# A nanobody against a Bacillota family 2 glycosyltransferase

The surface covered by the binder consisted of an exposed β-strand with neighbouring helices and loops. It belonged to a glycosyltransferase family 2 protein from Bacillota, possibly a single domain of it. The binder was a 126-residue nanobody. All structures and binding effects described here were predicted by computer, not measured.

Target sequence: MSENKEPLVTTVITTYKRKPEIVKRALDSIVGQTYDNIEIFVVNDCPTDKKLIEDLKNMIASSSGDRTVHYIVVEKNGGACRARNIALEKAKGKYFACLDDDDEWLPKKIELQVRALEEHPDAVIAYCNAVIRYADIGKETVRFNKKTK

Starting nanobody: QVQLQESGGGLVQAGGSLRLSCAASERTFRYPNMGWFRQGPGKEREFAAAILKRGGRTYYADSVKGRFTISRDNDKNTVYLQMNSLKPDDTAVYYCAAFKIYLYIGDGFDPSGAYWGQGTQVTVSS

Predicted starting complex, target first:
Amino acid sequence: MSENKEPLVTTVITTYKRKPEIVKRALDSIVGQTYDNIEIFVVNDCPTDKKLIEDLKNMIASSSGDRTVHYIVVEKNGGACRARNIALEKAKGKYFACLDDDDEWLPKKIELQVRALEEHPDAVIAYCNAVIRYADIGKETVRFNKKTK
Amino acid sequence: QVQLQESGGGLVQAGGSLRLSCAASERTFRYPNMGWFRQGPGKEREFAAAILKRGGRTYYADSVKGRFTISRDNDKNTVYLQMNSLKPDDTAVYYCAAFKIYLYIGDGFDPSGAYWGQGTQVTVSS
């Protein structure tokens, strides 16, 4: 049986002028997810700080484990929404989830949210840090909402 | 000493095919990404194809999409590049790489933390 039942989830951290150790906490929470089929984008919206670019690169390399991380340095600062769209253009996931660079997810976050979306394909659900149904372009999109910690 | 060893290069007519192999040490095969880069005469090294250890997802440069297929054999610690419909512009030294991060600065793809093989020459004659 060659059927793949675990859909790919694209996850994105956007960051601007943030200390690498703060971004590390967010990244580690994605790397540590119980859900296996994840691709990870870190989008650095500060192209002018070359030391920060290098420090983030080194942090990502040390924290990625066996997961693949796409580290993008934008050409020009454009804000968080534009930074997320840059990742979305490269994304291959059925679902899309954003995490603020100063926040973190509990280990089962993605597993549970994907399960809920797979069980209710027509549902439109707005949660803090919700997974967005990317692959349903032309049907519906669940708006991503951040829950304040 | 030798972390990655490419083989399978050679001379081929335009329209022909070649299959490159990259044998990796057990340690380097554990990297999250394996891939192929190429350097044509007088050109900078450029990305061709990559495959993830986790889930086997593949990525291709636009110039090779549809013609090249990357695959991996976990039992042999080997990555393959099947190159079909070869063109003279595909002439290059092909390098195998093991790397941790897909780094994008501007329009370039640059592997970070990479181990590189010695390269294998592919020459496509018209």

Numbering runs sequentially along each chain and follows no antibody scheme. At the start, the binder's CDR3 lay along the target strand from Val69 to Val73, while CDR1 and CDR2 met target Thr68 and nearby charged residues. Each mutant was made from, and compared with, the best design so far, called the reference.

## The strand and the acidic loops beside it

The pair I101V and Y104W left predicted binding about unchanged and was not kept. The binder's Val101 touched target Ile60 and Ala61, as isoleucine had. Trp104 lost the tyrosine's contact and hydrogen bond with target His70, but retained its contacts with Ile72 and Lys90 and its backbone bonds to Tyr71 and Val73.

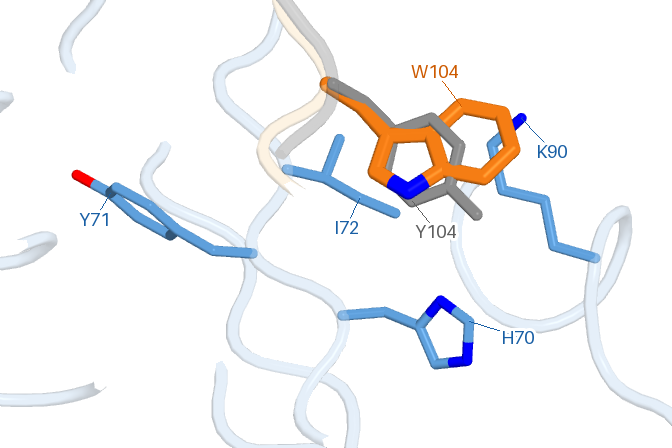
Y104W beside target His70, Tyr71, Ile72 and Lys90, with the old side chain gray, the new one orange and target residues blue. Each close-up shows one of several predicted models, with close polar atoms joined by dashes; only those that persist from model to model count as bonds in the text.

Combining N33F with I101V gave a poorer predicted binder. Phenylalanine could not supply the hydrogen bond that the binder's Asn33 had made to target Thr68. The mutant could not be placed reliably, however, so that explanation remained tentative.

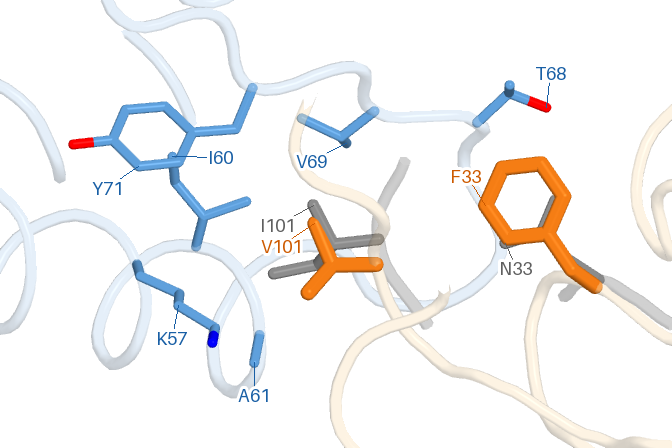
N33F and I101V with target Ile60, Ala61, Thr68 and Val69.

With R54I and K100E, computed binding went down. The binder's Arg54 had formed salt bridges with target Asp36 and Asp66, despite lying near the like-charged Arg67, whereas Lys100 had only grazed target Ala61 and Val69. Both edits removed positive charge, and the uncertain model did not separate their effects.

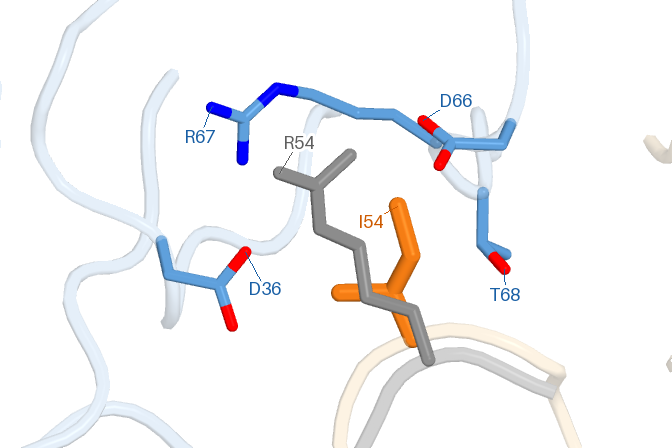
R54I, laid onto the earlier design's pose, near target Asp36, Asp66 and Arg67.

R54Q alone also came out behind in the prediction, without a dependable binding orientation. Glutamine is long and polar but neutral, which suggested that the target's aspartates favored a true positive charge.

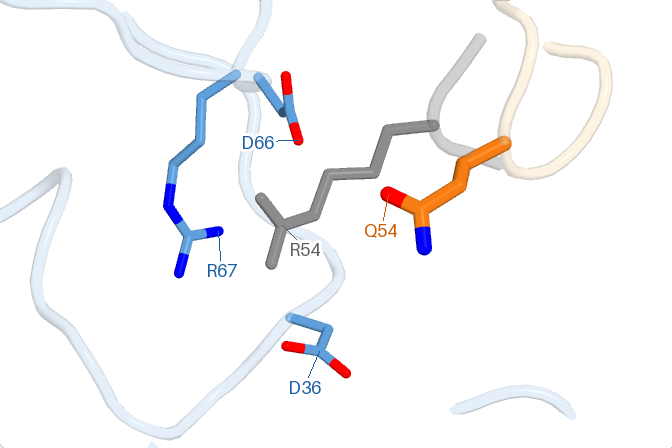
R54Q near target Asp36, Asp66 and Arg67.

Y102V with G106E was predicted to be harmful. The binder's Tyr102 had rested against target Thr68 and His70 while its backbone bonded to Val69 and Tyr71, and Gly106 had brushed target Val73 and Glu75. No clear complex emerged; either removing the ring or placing an acid near Glu75 could have been responsible.

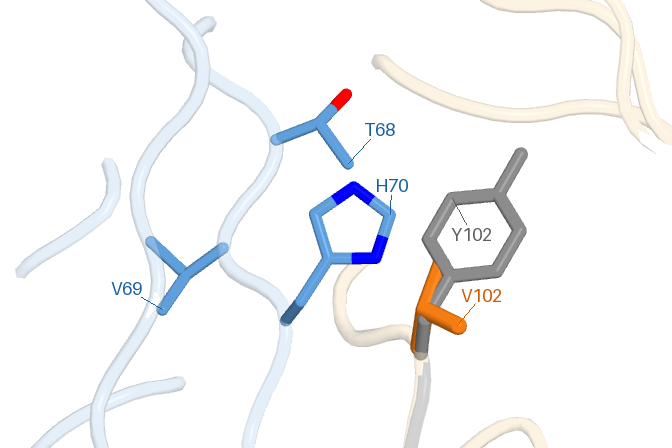
Y102V beside target Thr68, Val69 and His70.

L103I produced a better predicted binder and became the reference. The binder's Leu103 had leaned on target Tyr71, while isoleucine met Lys57 on the adjacent helix. Side chains branched at the β-carbon favor extended backbones, so isoleucine may have suited this strand-pairing part of CDR3.

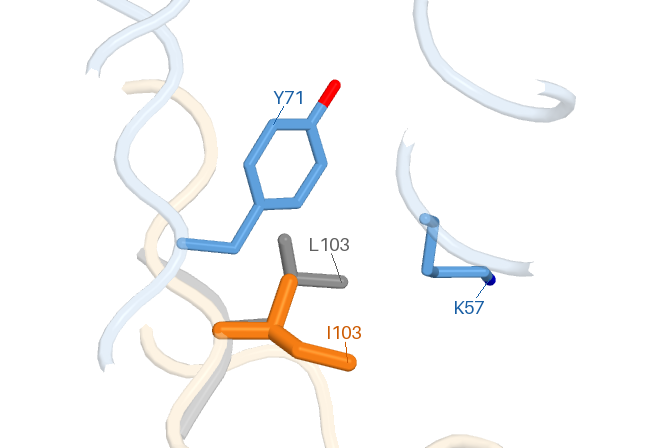
L103I with target Lys57 and Tyr71.

Y102R caused a large predicted loss, and the binder's placement became uncertain. A flexible, charged side chain was presumably a poor substitute for the flat ring that had covered target Thr68 and His70.

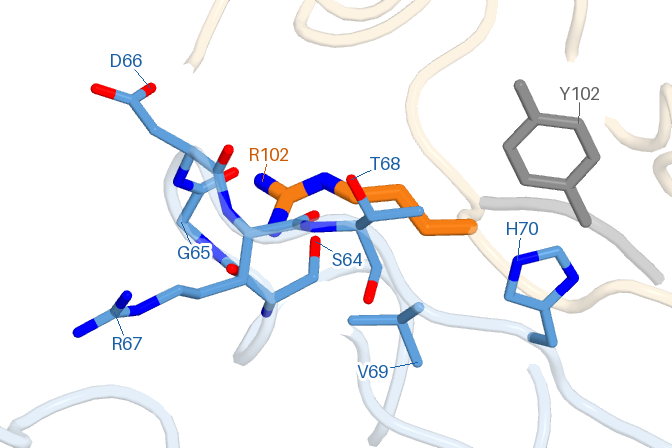
Y102R, laid onto the earlier design's pose, near target Arg67, Thr68, Val69 and His70.

Computed binding fell sharply with Y104L, which yielded no trustworthy complex. The binder's Tyr104 had spanned target His70, Ile72 and Lys90 and hydrogen-bonded to His70. Since tryptophan had been tolerated without that bond, the missing aromatic surface was the likelier cause.

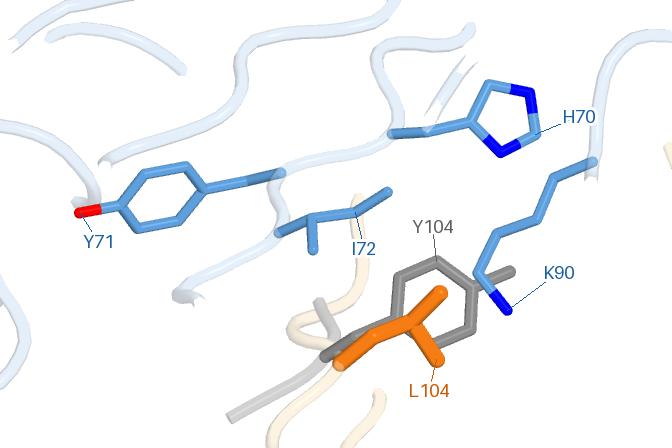
Y104L with target His70, Tyr71, Ile72 and Lys90.

Y104R likewise came out far behind in the prediction, with its orientation unresolved. Arginine had length but no aromatic ring, and it would have brought positive charge close to target Lys90.

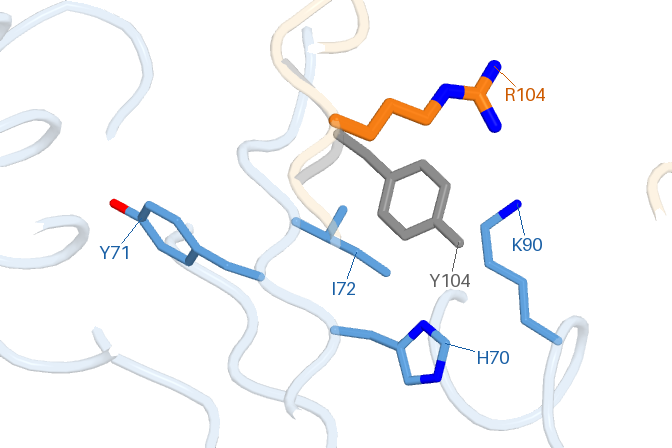
Y104R with target His70, Tyr71, Ile72 and Lys90.

## The CDR2 contacts

T58V and Y59F together made a much poorer predicted binder. In the reference, the binder's Thr58 only skimmed target Lys92, while Tyr59 hydrogen-bonded to Glu39 and lay against Thr68, His70 and Lys92. Each edit removed a hydroxyl. The bond to Glu39 was the more obvious casualty, but the model was unreliable and neither edit was tested alone.

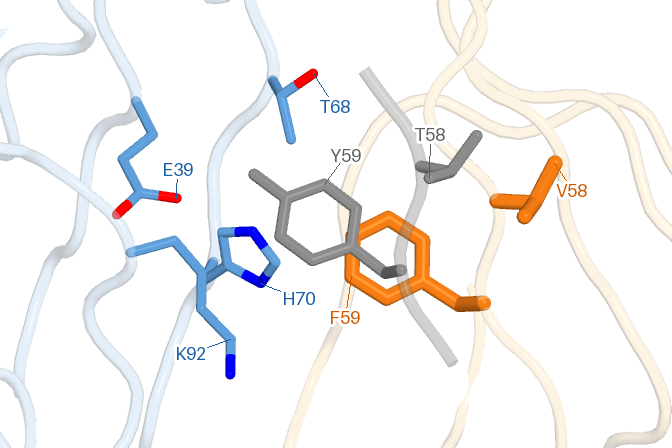
T58V and Y59F near target Glu39, Thr68, His70 and Lys92.

R54V was predicted to be very harmful and gave no well-defined complex. Valine could not replace the salt bridge from the binder's Arg54 to target Asp36 and was probably too short to reach Asp66 and Arg67. Like isoleucine and glutamine, it lacked the charge this site appeared to favor.

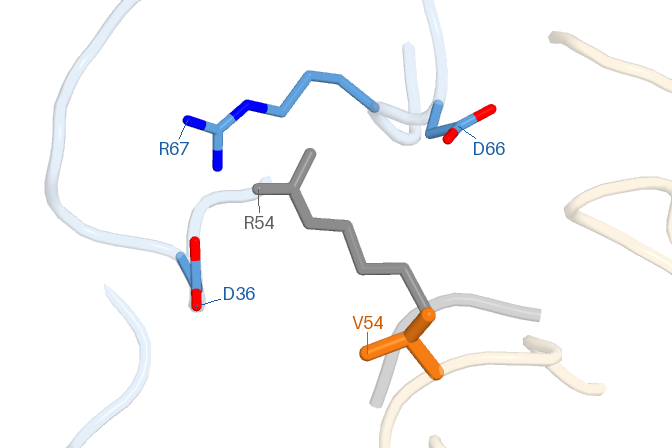
R54V near target Asp36, Asp66 and Arg67.

## The surface around target Thr68 and His70

L52V with Y102F brought a large predicted gain, and both edits entered the reference. The binder's Val52 touched target Thr68, as leucine had. Phe102 no longer touched Thr68, but kept the contact with target His70 and the backbone bonds to Val69 and Tyr71. The contacts did not explain the gain, and neither edit could be credited alone.

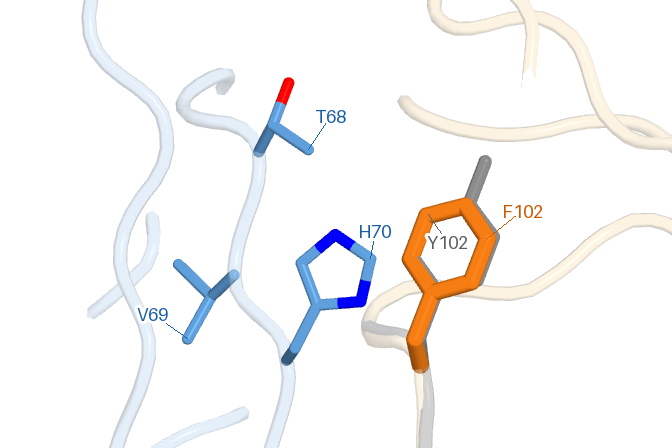
Y102F beside target Thr68, Val69 and His70.

After F102L and D107N, computed binding dropped steeply. The binder's Leu102 preserved the backbone pairing and the contact with target His70. At binder position 107, a like-charge approach to target Glu75 gave way to a hydrogen bond, and the binder's Tyr59 gained one to His70. These apparently favorable contacts did not account for the loss, although it fitted a preference for a ring at position 102.

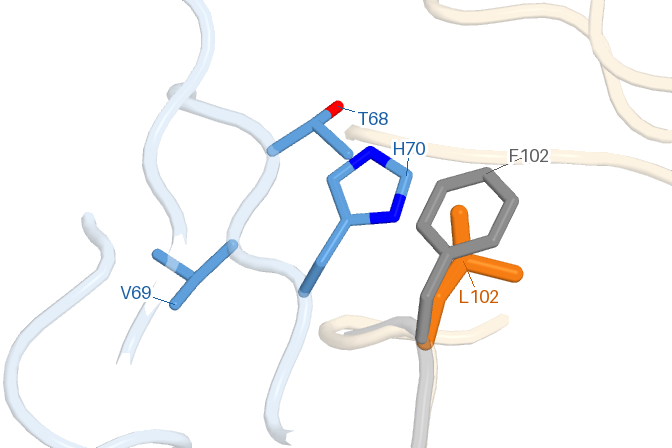
F102L beside target Thr68, Val69 and His70.

N33F and I101V, tried again on the current reference, came out ahead in the prediction and were carried forward. The binder's Asn33 had by now no stable target contact, whereas Phe33 covered target Thr68, Val69 and His70. Val101 retained the contacts with target Ile60, Ala61 and Val69.

CDR2 also shifted. The binder's Arg57 exchanged a hydrogen bond to target Asn37 for a salt bridge with Glu39 and a contact with Lys92. Its Thr58 gained a backbone bond to Lys92, and its Arg54 drew away from target Asp66 and Arg67. The same pair had been a predicted loss in the starting design, so its effect depended on the intervening edits, which may have made room for the ring.

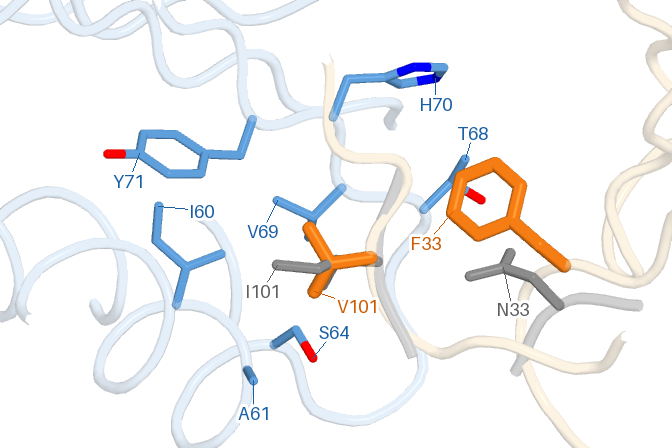
N33F and I101V with target Ile60, Ala61, Thr68, Val69 and His70.

## The rim near target Lys90 and Lys92, and the strand

T58W with Y104W was a predicted loss. The binder's Trp58 kept the backbone bond to target Lys92 but added no contact for its bulk. Trp104 again gave up target His70 while holding Ile72, Lys90 and the strand pairing. Its earlier tolerance, in a different background, left the cause open.

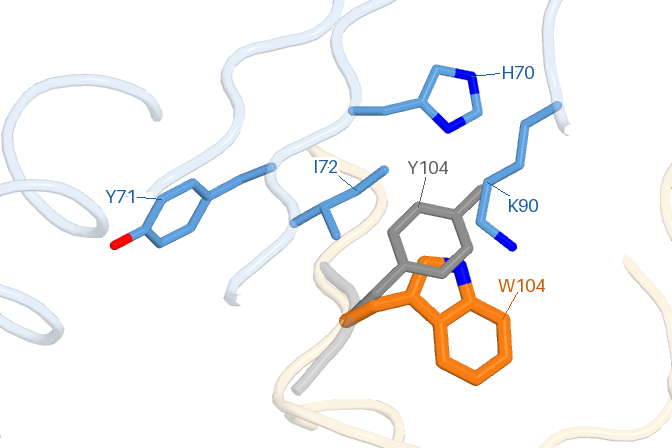
Y104W with target His70, Tyr71, Ile72 and Lys90.

The mutant carrying F33Y and G106S was a far poorer predicted binder. The binder's Tyr33 still touched target Thr68, but traded nonpolar contacts with Val69 and His70 for a hydrogen bond to the Val69 backbone. Ser106 lost glycine's backbone bond to target Val73. The salt bridge from binder Arg57 to target Glu39 gave way to a hydrogen bond with Asn37, and binder Tyr104 lost its bond to His70. Either added hydroxyl group may have disturbed a close fit.

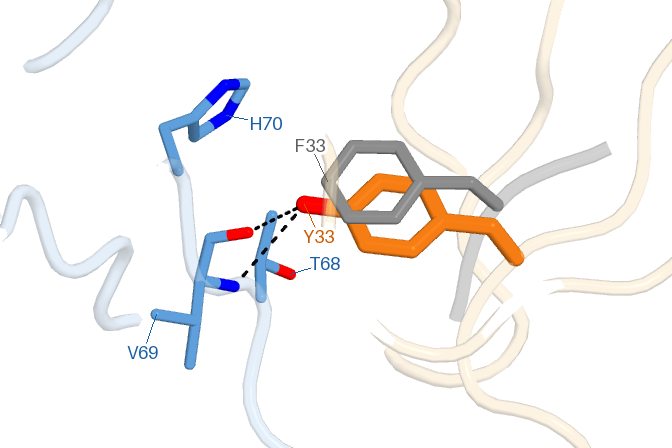
F33Y beside target Thr68, Val69 and His70.

T58S with Y59L lowered computed binding. The binder's Ser58 did not sustain the backbone bond to target Lys92. Leu59 made only marginal contact with target His70, where tyrosine had hydrogen-bonded to Glu39 and His70 and rested against His70 and Lys92. Both the ring and its hydroxyl plausibly mattered, though the edits were not separated.

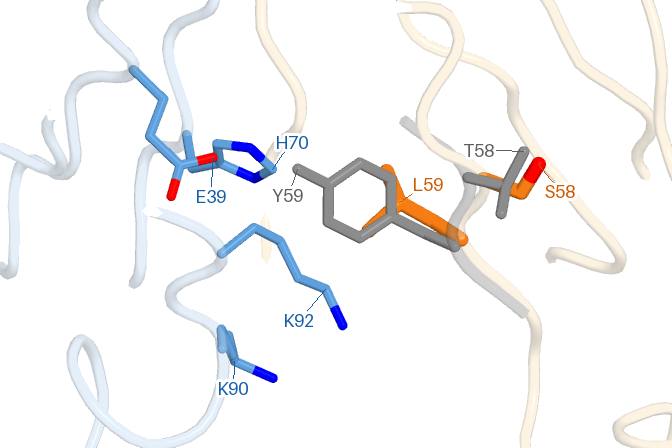
T58S and Y59L near target Glu39, His70, Lys90 and Lys92.

## What the target favored

The best design carried N33F, L52V, I101V, Y102F and L103I. It was a far better predicted binder than the starting nanobody, and its interface was modelled with confidence.

Final nanobody: QVQLQESGGGLVQAGGSLRLSCAASERTFRYPFMGWFRQGPGKEREFAAAIVKRGGRTYYADSVKGRFTISRDNDKNTVYLQMNSLKPDDTAVYYCAAFKVFIYIGDGFDPSGAYWGQGTQVTVSS

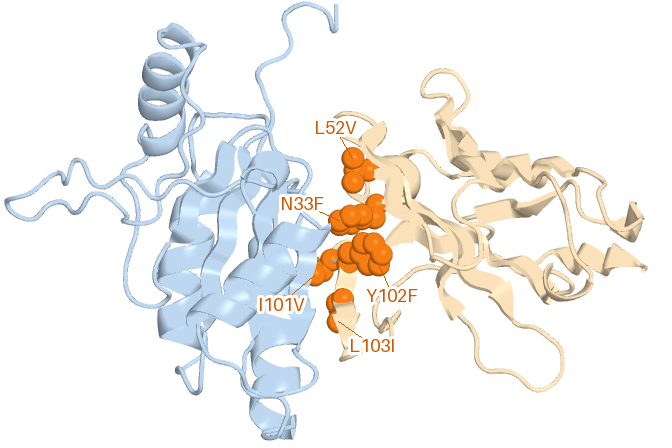
The whole final complex, with the target pale blue, the binder pale orange and side chains that differ from the start shown as orange spheres.

The predictions favored a CDR3 that paired with the target strand through the backbones of binder residues 102, 104 and 106. Aromatic side chains suited two of these positions: phenylalanine at 102 against target His70, and tyrosine at 104 across His70, Ile72 and Lys90. Glycine was retained at 106. Branched nonpolar residues at binder positions 101 and 103 met the target helix, with isoleucine preferred to leucine at 103, and the binder's Asp110 and Ser112 made polar contacts with target Lys57.

Around target Thr68, the favored combination was binder Val52 with Phe33, although that ring was favored only in the later background. The charged rim was best matched by binder Arg54 facing target Asp36, Arg57 and Tyr59 facing Glu39, and Thr58 beside Lys92.

The predictions argued against neutral residues at binder position 54 and non-aromatic ones at 102 or 104. Less certainly, because the edits came in pairs, they also disfavored replacing the binder's Thr58, Tyr59 or Gly106, or adding a hydroxyl to its Phe33.